Target: Transcriptional regulator, AbiEi antitoxin, Type IV TA system, from *Deinococcus* (the sequence may be one domain of it): MSRSPLPVSQERTRLLFETADQQSGYFTARQAEHAGYSRRLHTHYVGIGAWRRTASGVYRLRDYPWSEDEQFVQLSLWSRDAHDEPQAVVSHDTALRLHDLSDIDSARIHLTIPSTFRKIAPQGVVLHKGKVSPRDRQLRAGYTVTTPARTLVDAAKSPLSPEHLNSAVREAITRGLVRTRTLLQAVEELPPEAASRLIAALTHMPPAEVA

Starting nanobody, numbered sequentially along the chain: QVQLVESGGGLVQAGGSLRLSCAASGNISGAFEMGWYRQTPGSQRELVATIVFFNGRPAGNTNYVDSVKGRFTISGDNAKNTVYLQMSSLKPEDTAVYYCNLRMVDEDRNGVYAYWGQGTQVTVSS

Computed backbone of the complex, before any changes:
Amino acid sequence: MSRSPLPVSQERTRLLFETADQQSGYFTARQAEHAGYSRRLHTHYVGIGAWRRTASGVYRLRDYPWSEDEQFVQLSLWSRDAHDEPQAVVSHDTALRLHDLSDIDSARIHLTIPSTFRKIAPQGVVLHKGKVSPRDRQLRAGYTVTTPARTLVDAAKSPLSPEHLNSAVREAITRGLVRTRTLLQAVEELPPEAASRLIAALTHMPPAEVA
Amino acid sequence: QVQLVESGGGLVQAGGSLRLSCAASGNISGAFEMGWYRQTPGSQRELVATIVFFNGRPAGNTNYVDSVKGRFTISGDNAKNTVYLQMSSLKPEDTAVYYCNLRMVDEDRNGVYAYWGQGTQVTVSS
């Protein structure tokens, strides 16, 4: 037999690490149970310091390397529903920064959540109600963020200044994060004011002259 | 190939009116803005008026330089791929070559592209 059974402790350690590694070292109580850790073992591993409890039902491996995005992972897990599925998508000003489309240093984190979402936001978090389809989000290590195109559409509907919106659109197109045709198609489906803002941003781009 | 043809320029006395037309030909499915610019000898082209295309037709989103507000009106005709500049209460300062401009995106090339007409002379005498 090329593969013998691992001891129970080795097998559950491997399974838990695989889950945590996808989420920057974080995992839920339910995920730990699925990996083979009974509820008594949760208390044990917190007690010996191998796990750190960061919120109700949310844990982190103590020795997992630090990541600058850990706050977004924690917010994603905070947003989970009764089925353990995260509901929040990082959006608006926070997504602009994550895509390097803005240098505004906002103290607040912007999340988009479904209209049925009922949890009270933690301090420093702004919740936007809306639907974000799978094609409009990108997976990161333990959370999702709106795509560059959806981020610009959201920004056009927001109070973001024209200067910052124009700069974000120009950067996104110049860096190839977004096709200009994709933005123009989005304009056709937007409320007139937001559509006008995206058109203005396209108008502020230096045009290529044609022969 | 996109081409823009202006018409309607000419000589008019101060206080008079002219209507400029710009007809676009070719595939302009990616157009999002059309407008008019003007230029006098020794100066750069100056924006005069623009109109946004929205959901396949000219929209109510227009923009004018301050010096022509209340005197000039830009409008469009989707059926003819044409924009108009109605100029009223003309002043000698409005004397210039008027150029039609179209801004669009392209299916095959990323970015924004601009097309220009050859220009039409407007001369306002006192």
């Amino acid at each position: 037999m090329s593969r013998s059974p691992l001891p129970v402790s080795q097998e559950r350690t491997r399974l838990l690490f695989e889950t945590a590694d996808q989420q920057s070292g974080y995992f839920t109580a339910r995920q730990a149970e699925h990996a083979g850790y009974s509820r008594r073992l949760h208390t044990h591993y917190v007690g010996i310091g191998a796990w750190r409890r960061t919120a109700s039902g949310v844990y982190r491996l103590r020795d997992y390397p630090w990541s600058e995005d850990e706050q977004f992972v924690q917010l994603s897990l905070w947003s989970r529903d009764a089925h353990d599925e995260p509901q929040a998508v990082v959006s608006h000003d926070t997504a602009l920064r994550l895509h390097d489309l803005s240098d505004i240093d906002s103290a607040r984190i912007h999340l988009t959540i479904p209209s049925t979402f009922r949890k009270i936001a933690p301090q420093g978090v702004v919740l936007h109600k809306g639907k974000v389809s799978p094609r409009d989000r990108q997976l990161r290590a333990g959370y999702t963020v709106t795509t560059p195109a959806r981020t610009l559409v959201d920004a056009a509907k927001s109070p973001l200044s024209p200067e910052h919106l124009n700069s974000a659109v120009r950067e996104a197109i110049t860096r190839g994060l977004v096709r200009t045709r994709t933005l123009l198609q989005a304009v056709e489906e937007l409320p007139p004011e937001a559509a006008s803002r995206l058109i203005a941003a396209l108008t502020h781009m230096p045009p290529a002259e044609v022969a | 190939q996109v081409q823009l043809v202006e018409s309607g320029g000419g000589l008019v006395q101060a206080g008079g009116s002219l209507r400029l037309s710009c007809a676009a030909s070719g595939n302009i499915s990616g157009a999002f803005e059309m407008g008019w610019y003007r230029q006098t000898p020794g100066s750069q082209r100056e924006l005069v008026a623009t109109i946004v295309f929205f959901n396949g037709r000219p929209a109510g989103n227009t923009n004018y330089v301050d010096s022509v507000k209340g005197r000039f009106t830009i409008s469009g005709d989707n059926a003819k791929n044409t924009v108009y500049l109605q100029m009223s209460s003309l002043k000698p300062e409005d004397t210039a070559v008027y150029y039609c401009n179209l801004r669009m995106v392209d299916e095959d090339r990323n970015g924004v592209y601009a097309y220009w007409g050859q220009g039409t002379q407007v001369t306002v005498s006192s």

Everything here is computed: both the structures and the verdicts on binding come from a model's predictions, and nothing has been measured in the lab.

## Step 1: V105Y + V112W

Both mutations swap a CDR3 valine for a large aromatic residue, and together they are predicted to be damaging, so the starting design remains the baseline. In the baseline, the binder's Val105 sits against the target's Thr180, Arg181 and Leu184. Val112 touches Leu202, Met205 and Pro207 and pairs backbone to backbone with Ala208. Tyr105 now meets Ile173 and Thr180, while Trp112 covers Leu202, Thr203, Met205 and Pro206 without the Ala208 pairing. The whole binder moves, and Phe32 in CDR1 loses Leu184, Ile199 and Leu202. The added bulk probably forces this rearrangement, though the pair doesn't show which residue is responsible.

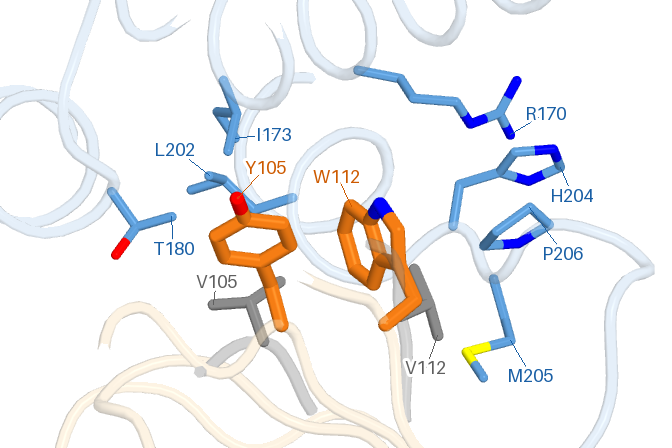
V105Y and V112W in CDR3, old side chains gray and new ones orange, with the target's Thr180, Leu202 and Met205 among the residues in blue; the old binder is laid onto the new pose. Here and below, any dashes link polar atoms that lie close in one sampled model; the description keeps to bonds found in a majority of the models.

## Step 2: V112L + Y115R

This pair changes two CDR3 positions near the target's C-terminal loop, and it scores below the baseline, which stays unchanged. Leu112 keeps Leu202 and gains Thr180, but gives up Met205, Pro207 and the backbone pairing with Ala208. Arg115 still lies against the target's Val210, just as Tyr115 did. Elsewhere, Phe32 loses Leu202, and Val105 loses Thr180 and Arg181. Leucine is larger than valine, which may be awkward at position 112, but the two mutations are not separated here.

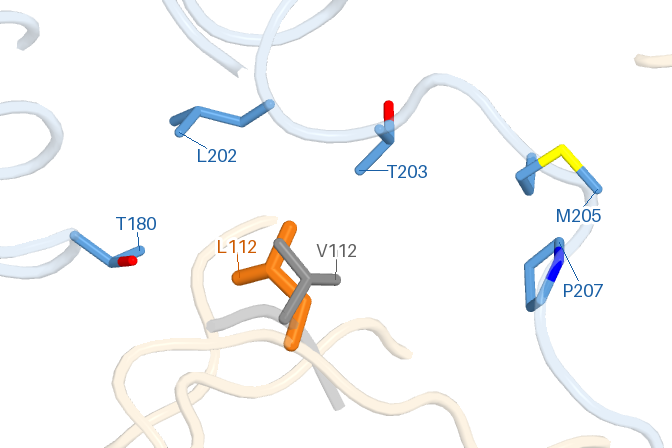
V112L beside the target's Leu202, Met205 and Pro207.

## Step 3: G111P + Y113W

Here two neighbors in CDR3 change at once, and the combination is predicted to be severely damaging. The baseline is kept. Gly111 makes a backbone hydrogen bond to the target's Thr180, and Tyr113 rests on Ala208 and Val210. With Pro111 and Trp113, the model no longer places the binder with confidence, so the new contacts cannot be read. Proline is more rigid than glycine, which may disturb the loop, but Trp113 could equally contribute.

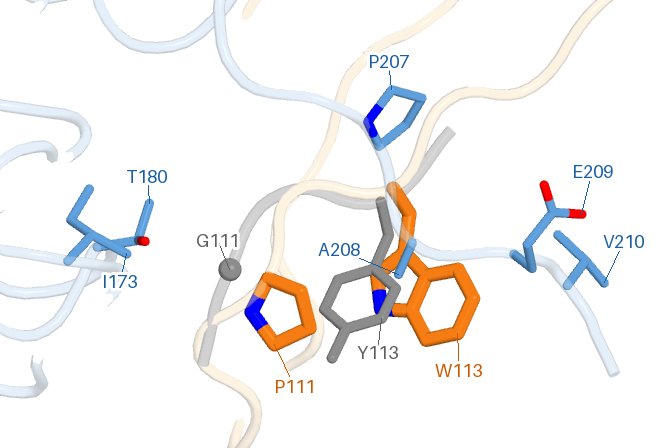
G111P and Y113W in CDR3, near the target's Thr180, Ala208 and Val210.

## Step 4: R109V + V112L

Leu112 returns, this time beside a charge-removing mutation at position 109. The pair is predicted to be damaging, and the baseline holds. Arg109 makes only a slight contact with the target's Val210, and Val109 makes none that lasts. Leu112 keeps Met205, Pro207 and the backbone pairing with Ala208, but loses Leu202. The design also loses Val105's contact with Arg181 and Gly111's backbone hydrogen bond to Thr180, while Arg103 gains Thr203. The extra size of Leu112 is again a possible cause, though not an isolated one.

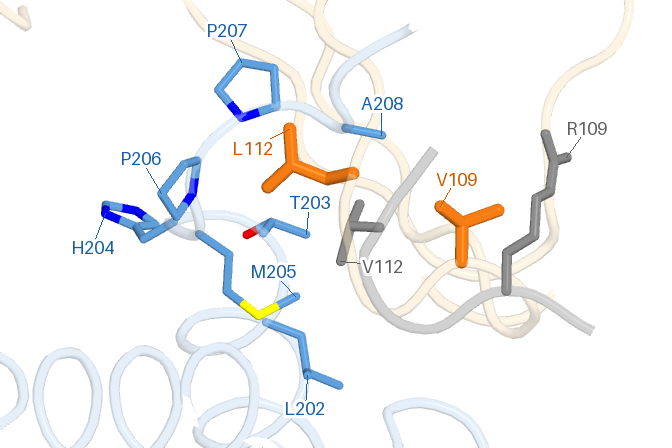
R109V and V112L in CDR3, facing the target's Leu202, Met205, Pro207 and Ala208.

## Step 5: G30N + E33Q

Both mutations fall in CDR1, and together they are predicted to be advantageous, so G30N + E33Q becomes the baseline. Gly30 only grazes the target's Leu184, whereas Asn30 hydrogen-bonds to Arg181. Glu33 and Gln33 both hydrogen-bond to Thr203, so that contact survives the loss of the negative charge. Arg103 also gains contact with Thr203, while Gly111's backbone hydrogen bond to Thr180 disappears. Asn30 brings a polar side chain where glycine had none, which may help, but the gain belongs to the pair.

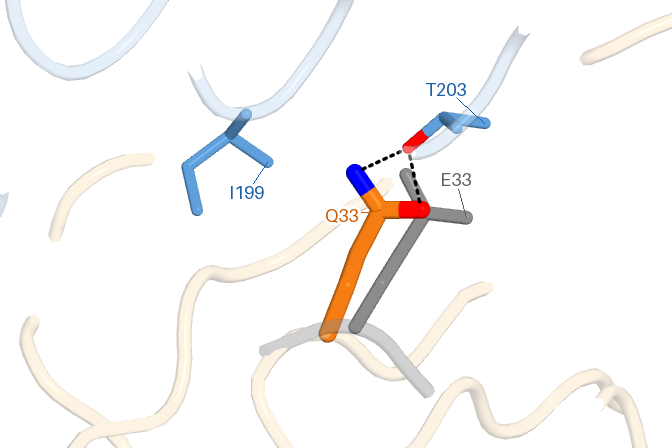
E33Q in CDR1, next to the target's Ile199 and Thr203.

## Step 6: N110Q + Y113D

Two CDR3 residues change, and the result scores below the baseline, which is retained. In the baseline, Asn110's side chain hydrogen-bonds to the backbone of the target's Ile173, Val178 and Thr180, with a further hydrogen bond to Thr180 and contact with Arg179. Gln110 keeps only a light touch on Ile173. Tyr113 rests on Ala208, and Asp113 hardly reaches it. The binder settles differently, and Asn30 and Gln33 lose their hydrogen bonds to Arg181 and Thr203. Glutamine is longer than asparagine, so it may not fit the same space, but Asp113 may share the blame.

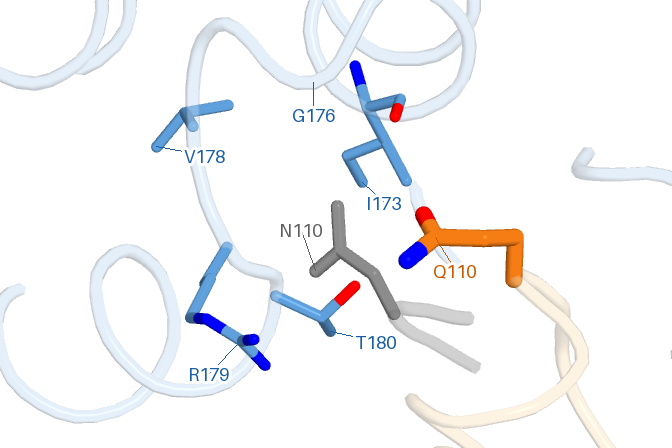
N110Q in CDR3, among the target's Ile173, Val178, Arg179 and Thr180.

## Step 7: N110L + Y115F

Asn110 changes again, now to a nonpolar residue, alongside the loss of Tyr115's hydroxyl. The pair is predicted to be severely damaging, and the baseline is unchanged. No reliable placement emerges, so neither Leu110 nor Phe115 can be assigned contacts. Leucine's side chain cannot hydrogen-bond, so it could not replace Asn110's bonds to the target's backbone. That is a plausible reason for the drop, though this pair alone does not prove it.

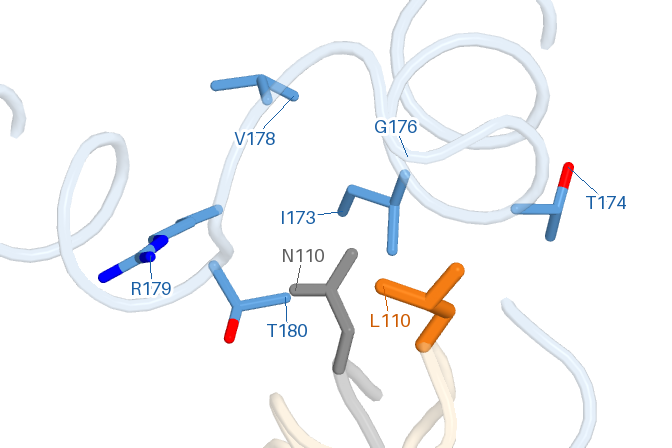
N110L in CDR3, with the target's Ile173, Val178, Arg179 and Thr180.

## Step 8: F32I + F54I

One phenylalanine in CDR1 and one in CDR2 both become isoleucine. The pair scores above the baseline and is carried forward. Phe32 touches the target's Leu184, Ile199 and Leu202; Ile32 keeps the last two and adds Thr203. Phe54 lies on Val187 and Glu188, while Ile54 makes only light contact with Val187, Ser196 and Ile199. Asn30 trades its hydrogen bond to Arg181 for contact with Leu184, and Gln33 trades its hydrogen bond to Thr203 for simple contact. Smaller aliphatic side chains may suit this surface better than aromatic rings, but the effect is known only for the two together.

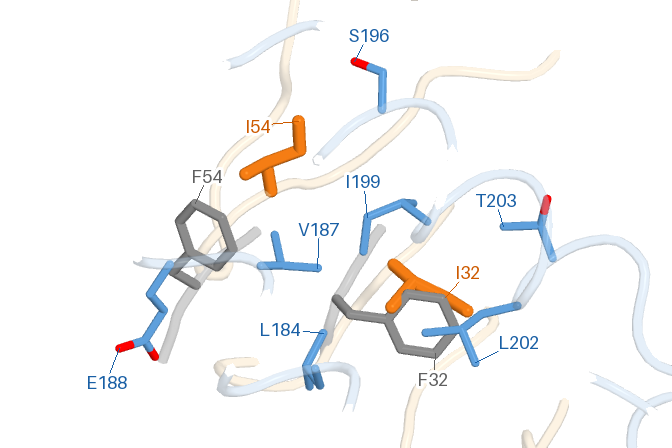
F32I and F54I in CDR1 and CDR2, over the target's Val187, Ser196, Ile199 and Leu202.

## Step 9: V105N + A114N

Two small nonpolar CDR3 residues become asparagine, and this is predicted to be severely damaging. The baseline stands. Val105 contacts the target's Thr180, Arg181 and Leu184, while Ala114 touches Pro207 and pairs through its backbone with Ala208 and Val210. The model gives no trustworthy pose for the double mutant. Asparagine is polar and both original residues are not, which may weaken contacts with Leu184 and Pro207, but the pair leaves their shares unknown.

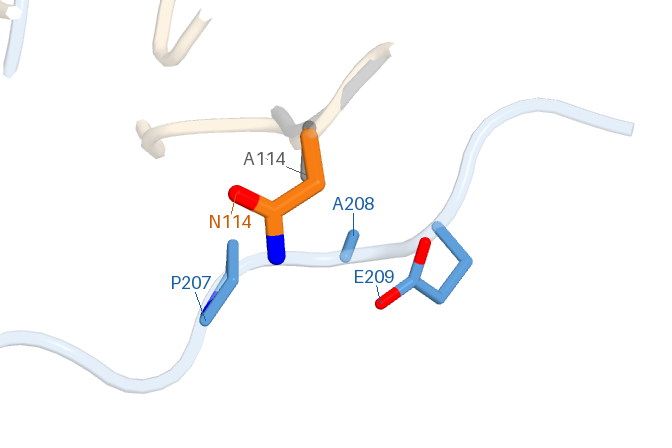
A114N in CDR3, near the target's Pro207, Ala208 and Glu209, with the variant laid onto the earlier design's pose.

## Step 10: V52S + V105L

This pair joins a CDR2 change to a conservative one in CDR3, and it is predicted to be severely damaging. The baseline is kept. Val52 and Ser52 both make only marginal contact with the target's Ile199. Leu105 holds Thr180 and Leu184 but loses Arg181. Glu107 gains a salt bridge with Arg181, and Asn110 adds contacts with Val178 and Arg179. On the other side, Asn30 loses Leu184 and Gly111 loses its backbone hydrogen bond to Thr180. These modest changes do not explain so large a drop.

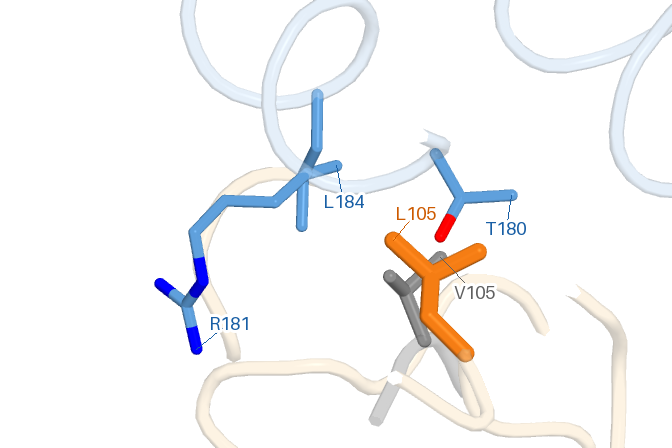
V105L in CDR3, against the target's Thr180, Arg181 and Leu184.

## Step 11: I54P + G111T

A CDR2 residue and a CDR3 glycine change together, and the outcome is predicted to be severely damaging, leaving the baseline as it was. Ile54 makes light contact with the target's Val187, Ser196 and Ile199, and Gly111 contributes a backbone hydrogen bond to Thr180. Neither replacement can be located with confidence at the interface. Threonine is bulkier than glycine, which may crowd the loop, but Pro54 is an equally possible culprit.

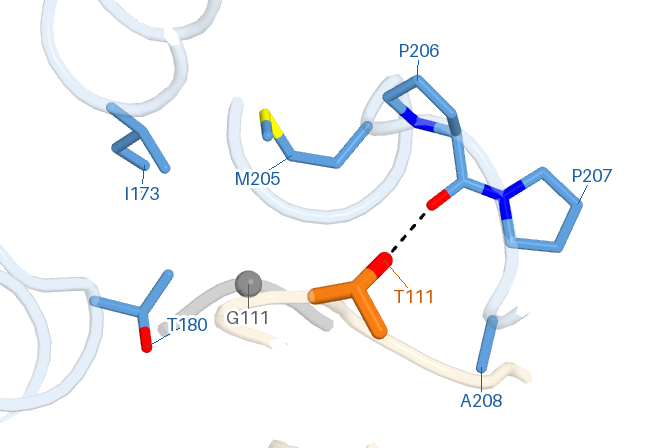
G111T in CDR3, near the target's Thr180, Pro206 and Ala208.

## Step 12: G111D + V112L

Adjacent CDR3 residues change here, and the pair is predicted to be severely damaging. The baseline does not move. Asp111 loses the backbone hydrogen bond to the target's Thr180 and only brushes Thr180 and Pro206. Leu112 retains its backbone pairing with Ala208 but loses Leu202 and Met205. Ala114 also loses its pairing with Val210, although Ile54 gains Val187 and Asn61 gains a hydrogen bond to the backbone of Pro192. The larger side chains may disturb this stretch, with no way to divide the effect.

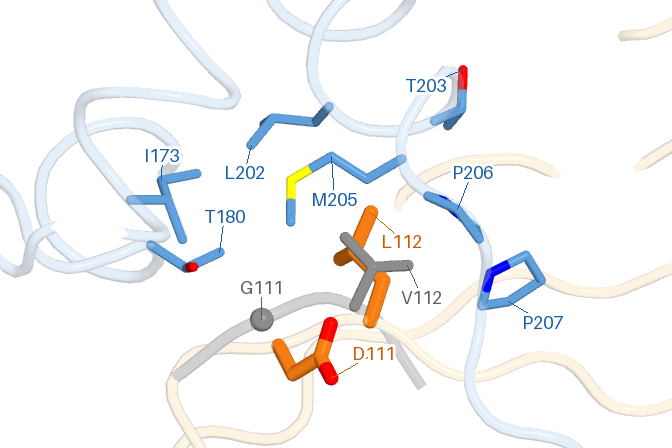
G111D and V112L in CDR3, facing the target's Thr180, Leu202, Met205 and Pro206.

## Step 13: V105N + N110T

Asn105 reappears, now with threonine at position 110. The combination is predicted to be severely damaging, and the baseline remains. Val105 rests on the target's Thr180, Arg181 and Leu184; Asn110 hydrogen-bonds to the backbone of Ile173 and Thr180 and again to Thr180. With both changed, the model loses confidence in the placement. A polar residue facing Leu184 may be unfavorable, as in the earlier Asn105 design, but Thr110 could contribute as much.

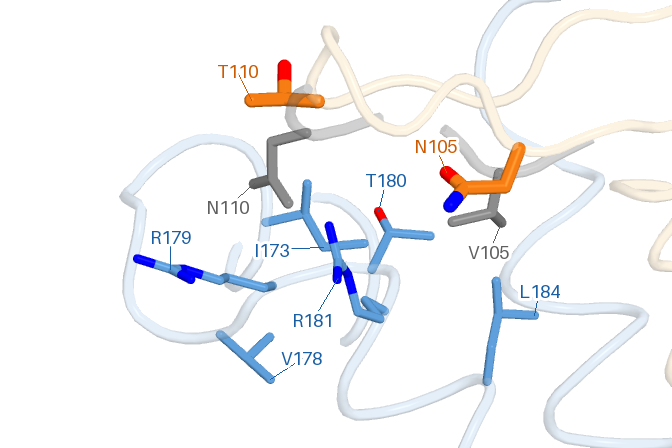
V105N and N110T in CDR3, with the target's Ile173, Thr180, Arg181 and Leu184.

## Step 14: N110T + Y113M

Thr110 is tried with a different partner, and the pair is predicted to be severely damaging, so the baseline is retained. Thr110 loses Asn110's hydrogen bonds and only skims the target's Ile173 and Thr180. Met113 keeps Tyr113's contacts with Ala208 and Val210. Gly111's backbone hydrogen bond to Thr180 is also gone. Threonine's shorter side chain may fail to replace asparagine's reach, which would fit the preserved contacts at 113, but the mutations are still not isolated.

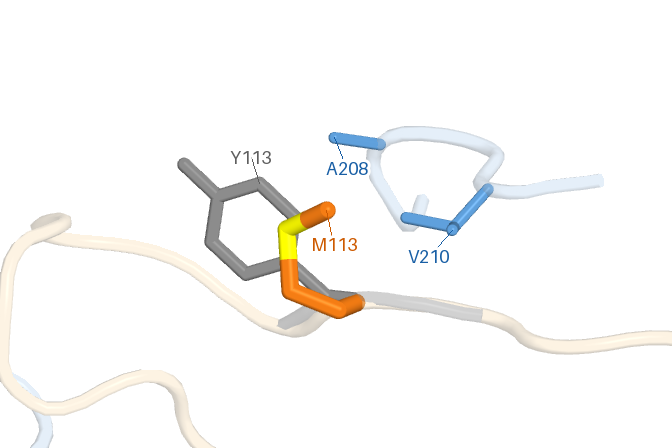
Y113M in CDR3, beside the target's Ala208 and Val210.

## Step 15: V52Q + Y113A

One mutation adds a polar side chain in CDR2, and the other trims a CDR3 aromatic to a methyl group. Together they are predicted to be advantageous and become the baseline. Val52 hardly meets the target's Ile199, whereas Gln52 touches Ile199 and Ser196 and hydrogen-bonds to Ser196, including its backbone. Ala113 keeps only faint contact with Pro207, Ala208 and Val210. Ile54 gains Ser196, Asn55 gains Glu188 and Asn61 gains a hydrogen bond to Ser196, while Gly111 loses its backbone bond to Thr180. Glutamine's polarity and length probably help, though Ala113 may matter too.

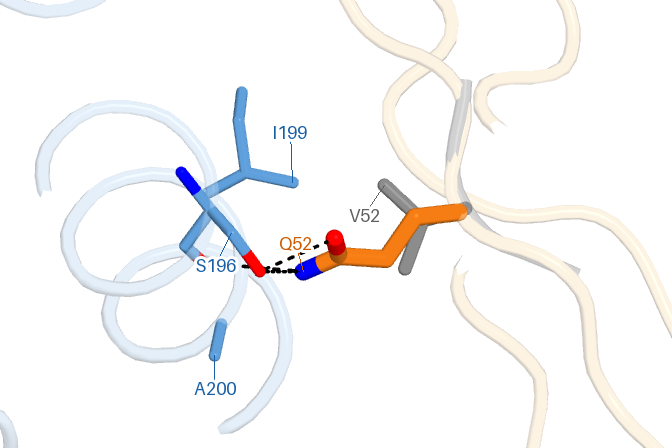
V52Q in CDR2, at the target's Ser196, Ile199 and Ala200.

## Step 16: I32F + I54F

Phenylalanine returns at both positions, and the design scores below the baseline, which is kept. Phe32 touches the same target residues as Ile32: Ile199, Leu202 and Thr203. Phe54 loses Ile54's contacts with Ala195 and Ser196 and finds no stable replacement. Asn30 loses Leu184, Asn55 loses Glu188 and Arg103 loses Pro207, though Gln33 regains a hydrogen bond to Thr203. The larger aromatic rings may fit less well here, in line with the earlier exchange, which also changed both positions.

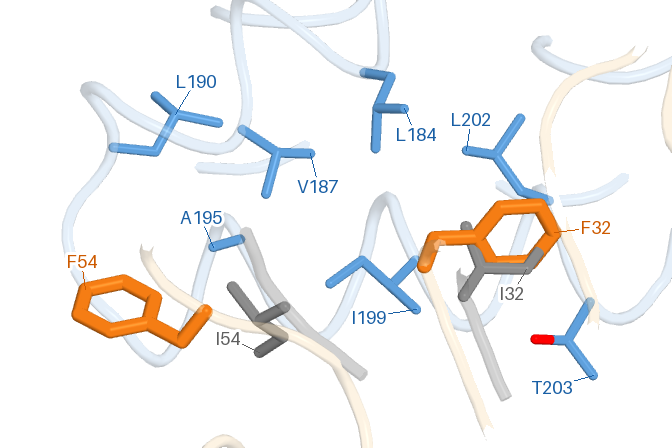
I32F and I54F in CDR1 and CDR2, over the target's Ala195, Ile199, Leu202 and Thr203.

## Step 17: A113I + Y115R

Two residues near the end of CDR3 change, and the pair is predicted to be tolerated, scoring level with the baseline, which stays in place. Ala113's faint contacts with the target's Pro207, Ala208 and Val210 become a firmer one with Val210 alone. Arg115 continues to cover Val210, as Tyr115 does. Keeping that contact may be why the swap is neutral, although two opposing effects could also cancel.

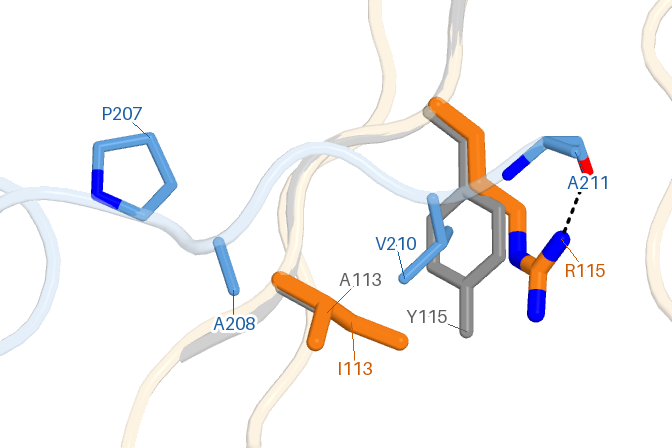
A113I and Y115R in CDR3, around the target's Pro207, Ala208 and Val210.

## Step 18: G111R + Y115F

A long, charged residue replaces Gly111 while Tyr115 loses its hydroxyl. This pair is also predicted to be tolerated, with no meaningful change, and the baseline is not replaced. Gly111 only grazes the target's Thr180 in this baseline, and Arg111 instead reaches Ala208. Phe115 keeps the contact with Val210. Asn110 loses its hydrogen bond to the backbone of Ile173, and Val112 loses Pro207. With little contact at Gly111 to lose, the change there may cost little.

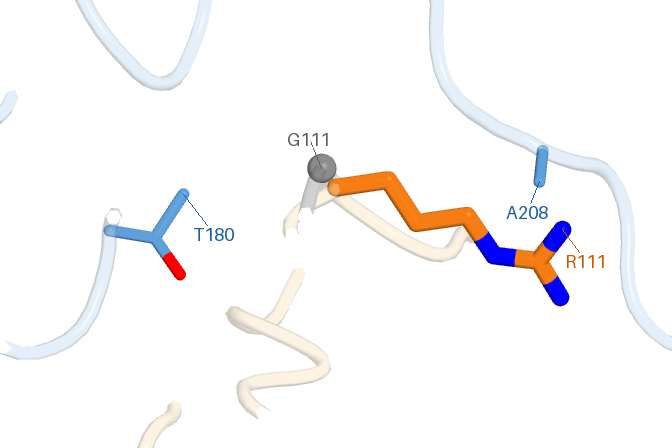
G111R in CDR3, near the target's Thr180 and Ala208.

## What this target wants from a binder

The best design overall is the one from step 15, which carries G30N, F32I, E33Q, V52Q, F54I and Y113A and is predicted to be far better than the start: QVQLVESGGGLVQAGGSLRLSCAASGNISNAIQMGWYRQTPGSQRELVATIQFINGRPAGNTNYVDSVKGRFTISGDNAKNTVYLQMSSLKPEDTAVYYCNLRMVDEDRNGVAAYWGQGTQVTVSS

The predictions favor a CDR3 that stays largely as it began. Position 105 calls for valine against the target's Thr180 and Leu184: tyrosine, leucine and asparagine all appear in losing pairs. Position 110 favors asparagine, whose side chain hydrogen-bonds to the backbone around Ile173 to Thr180; glutamine, leucine and threonine all lose, always with a partner. Position 112 favors valine beside Pro207 and Ala208, since leucine loses in three pairs and tryptophan in one. Ala114 has only one test, with Asn105, so keeping it is merely cautious. Glu107, never mutated, forms salt bridges with the target's Arg179 and Arg181 and is worth preserving.

CDR1 and CDR2 are where the gains arise. Isoleucine at 32 and 54 is favored over phenylalanine against the helix around Ser196 to Leu202, in both directions of exchange, but only as a pair. Glutamine at 52 is favored for its hydrogen bonds to Ser196; shorter serine, tested with Leu105, does not gain them. Asn30 and Gln33 are supported only together.

Some positions look forgiving. Position 115 accepts tyrosine, arginine or phenylalanine against Val210 in the later background. Position 113 does not appear to need an aromatic residue: alanine sits in the best design and isoleucine is tolerated. Position 111 is less certain, since proline, threonine and aspartate appear in severely damaging pairs while arginine is tolerated. What to avoid, above all, is extra bulk at 112, polar residues at 105, and any replacement of Asn110 that gives up its hydrogen bonds.

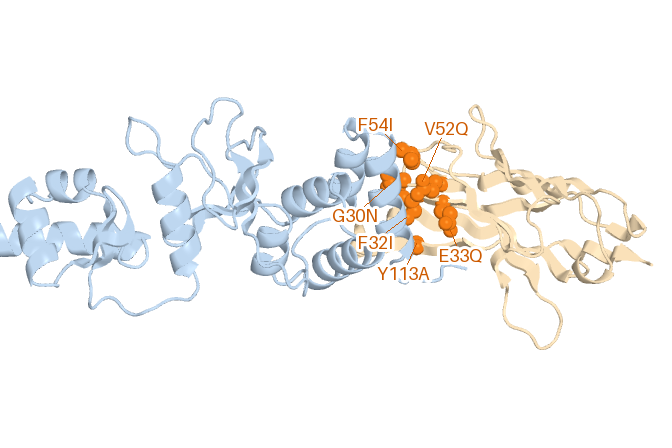
The whole final complex, target in pale blue and binder in pale orange, with the side chains that differ from the start shown as orange spheres.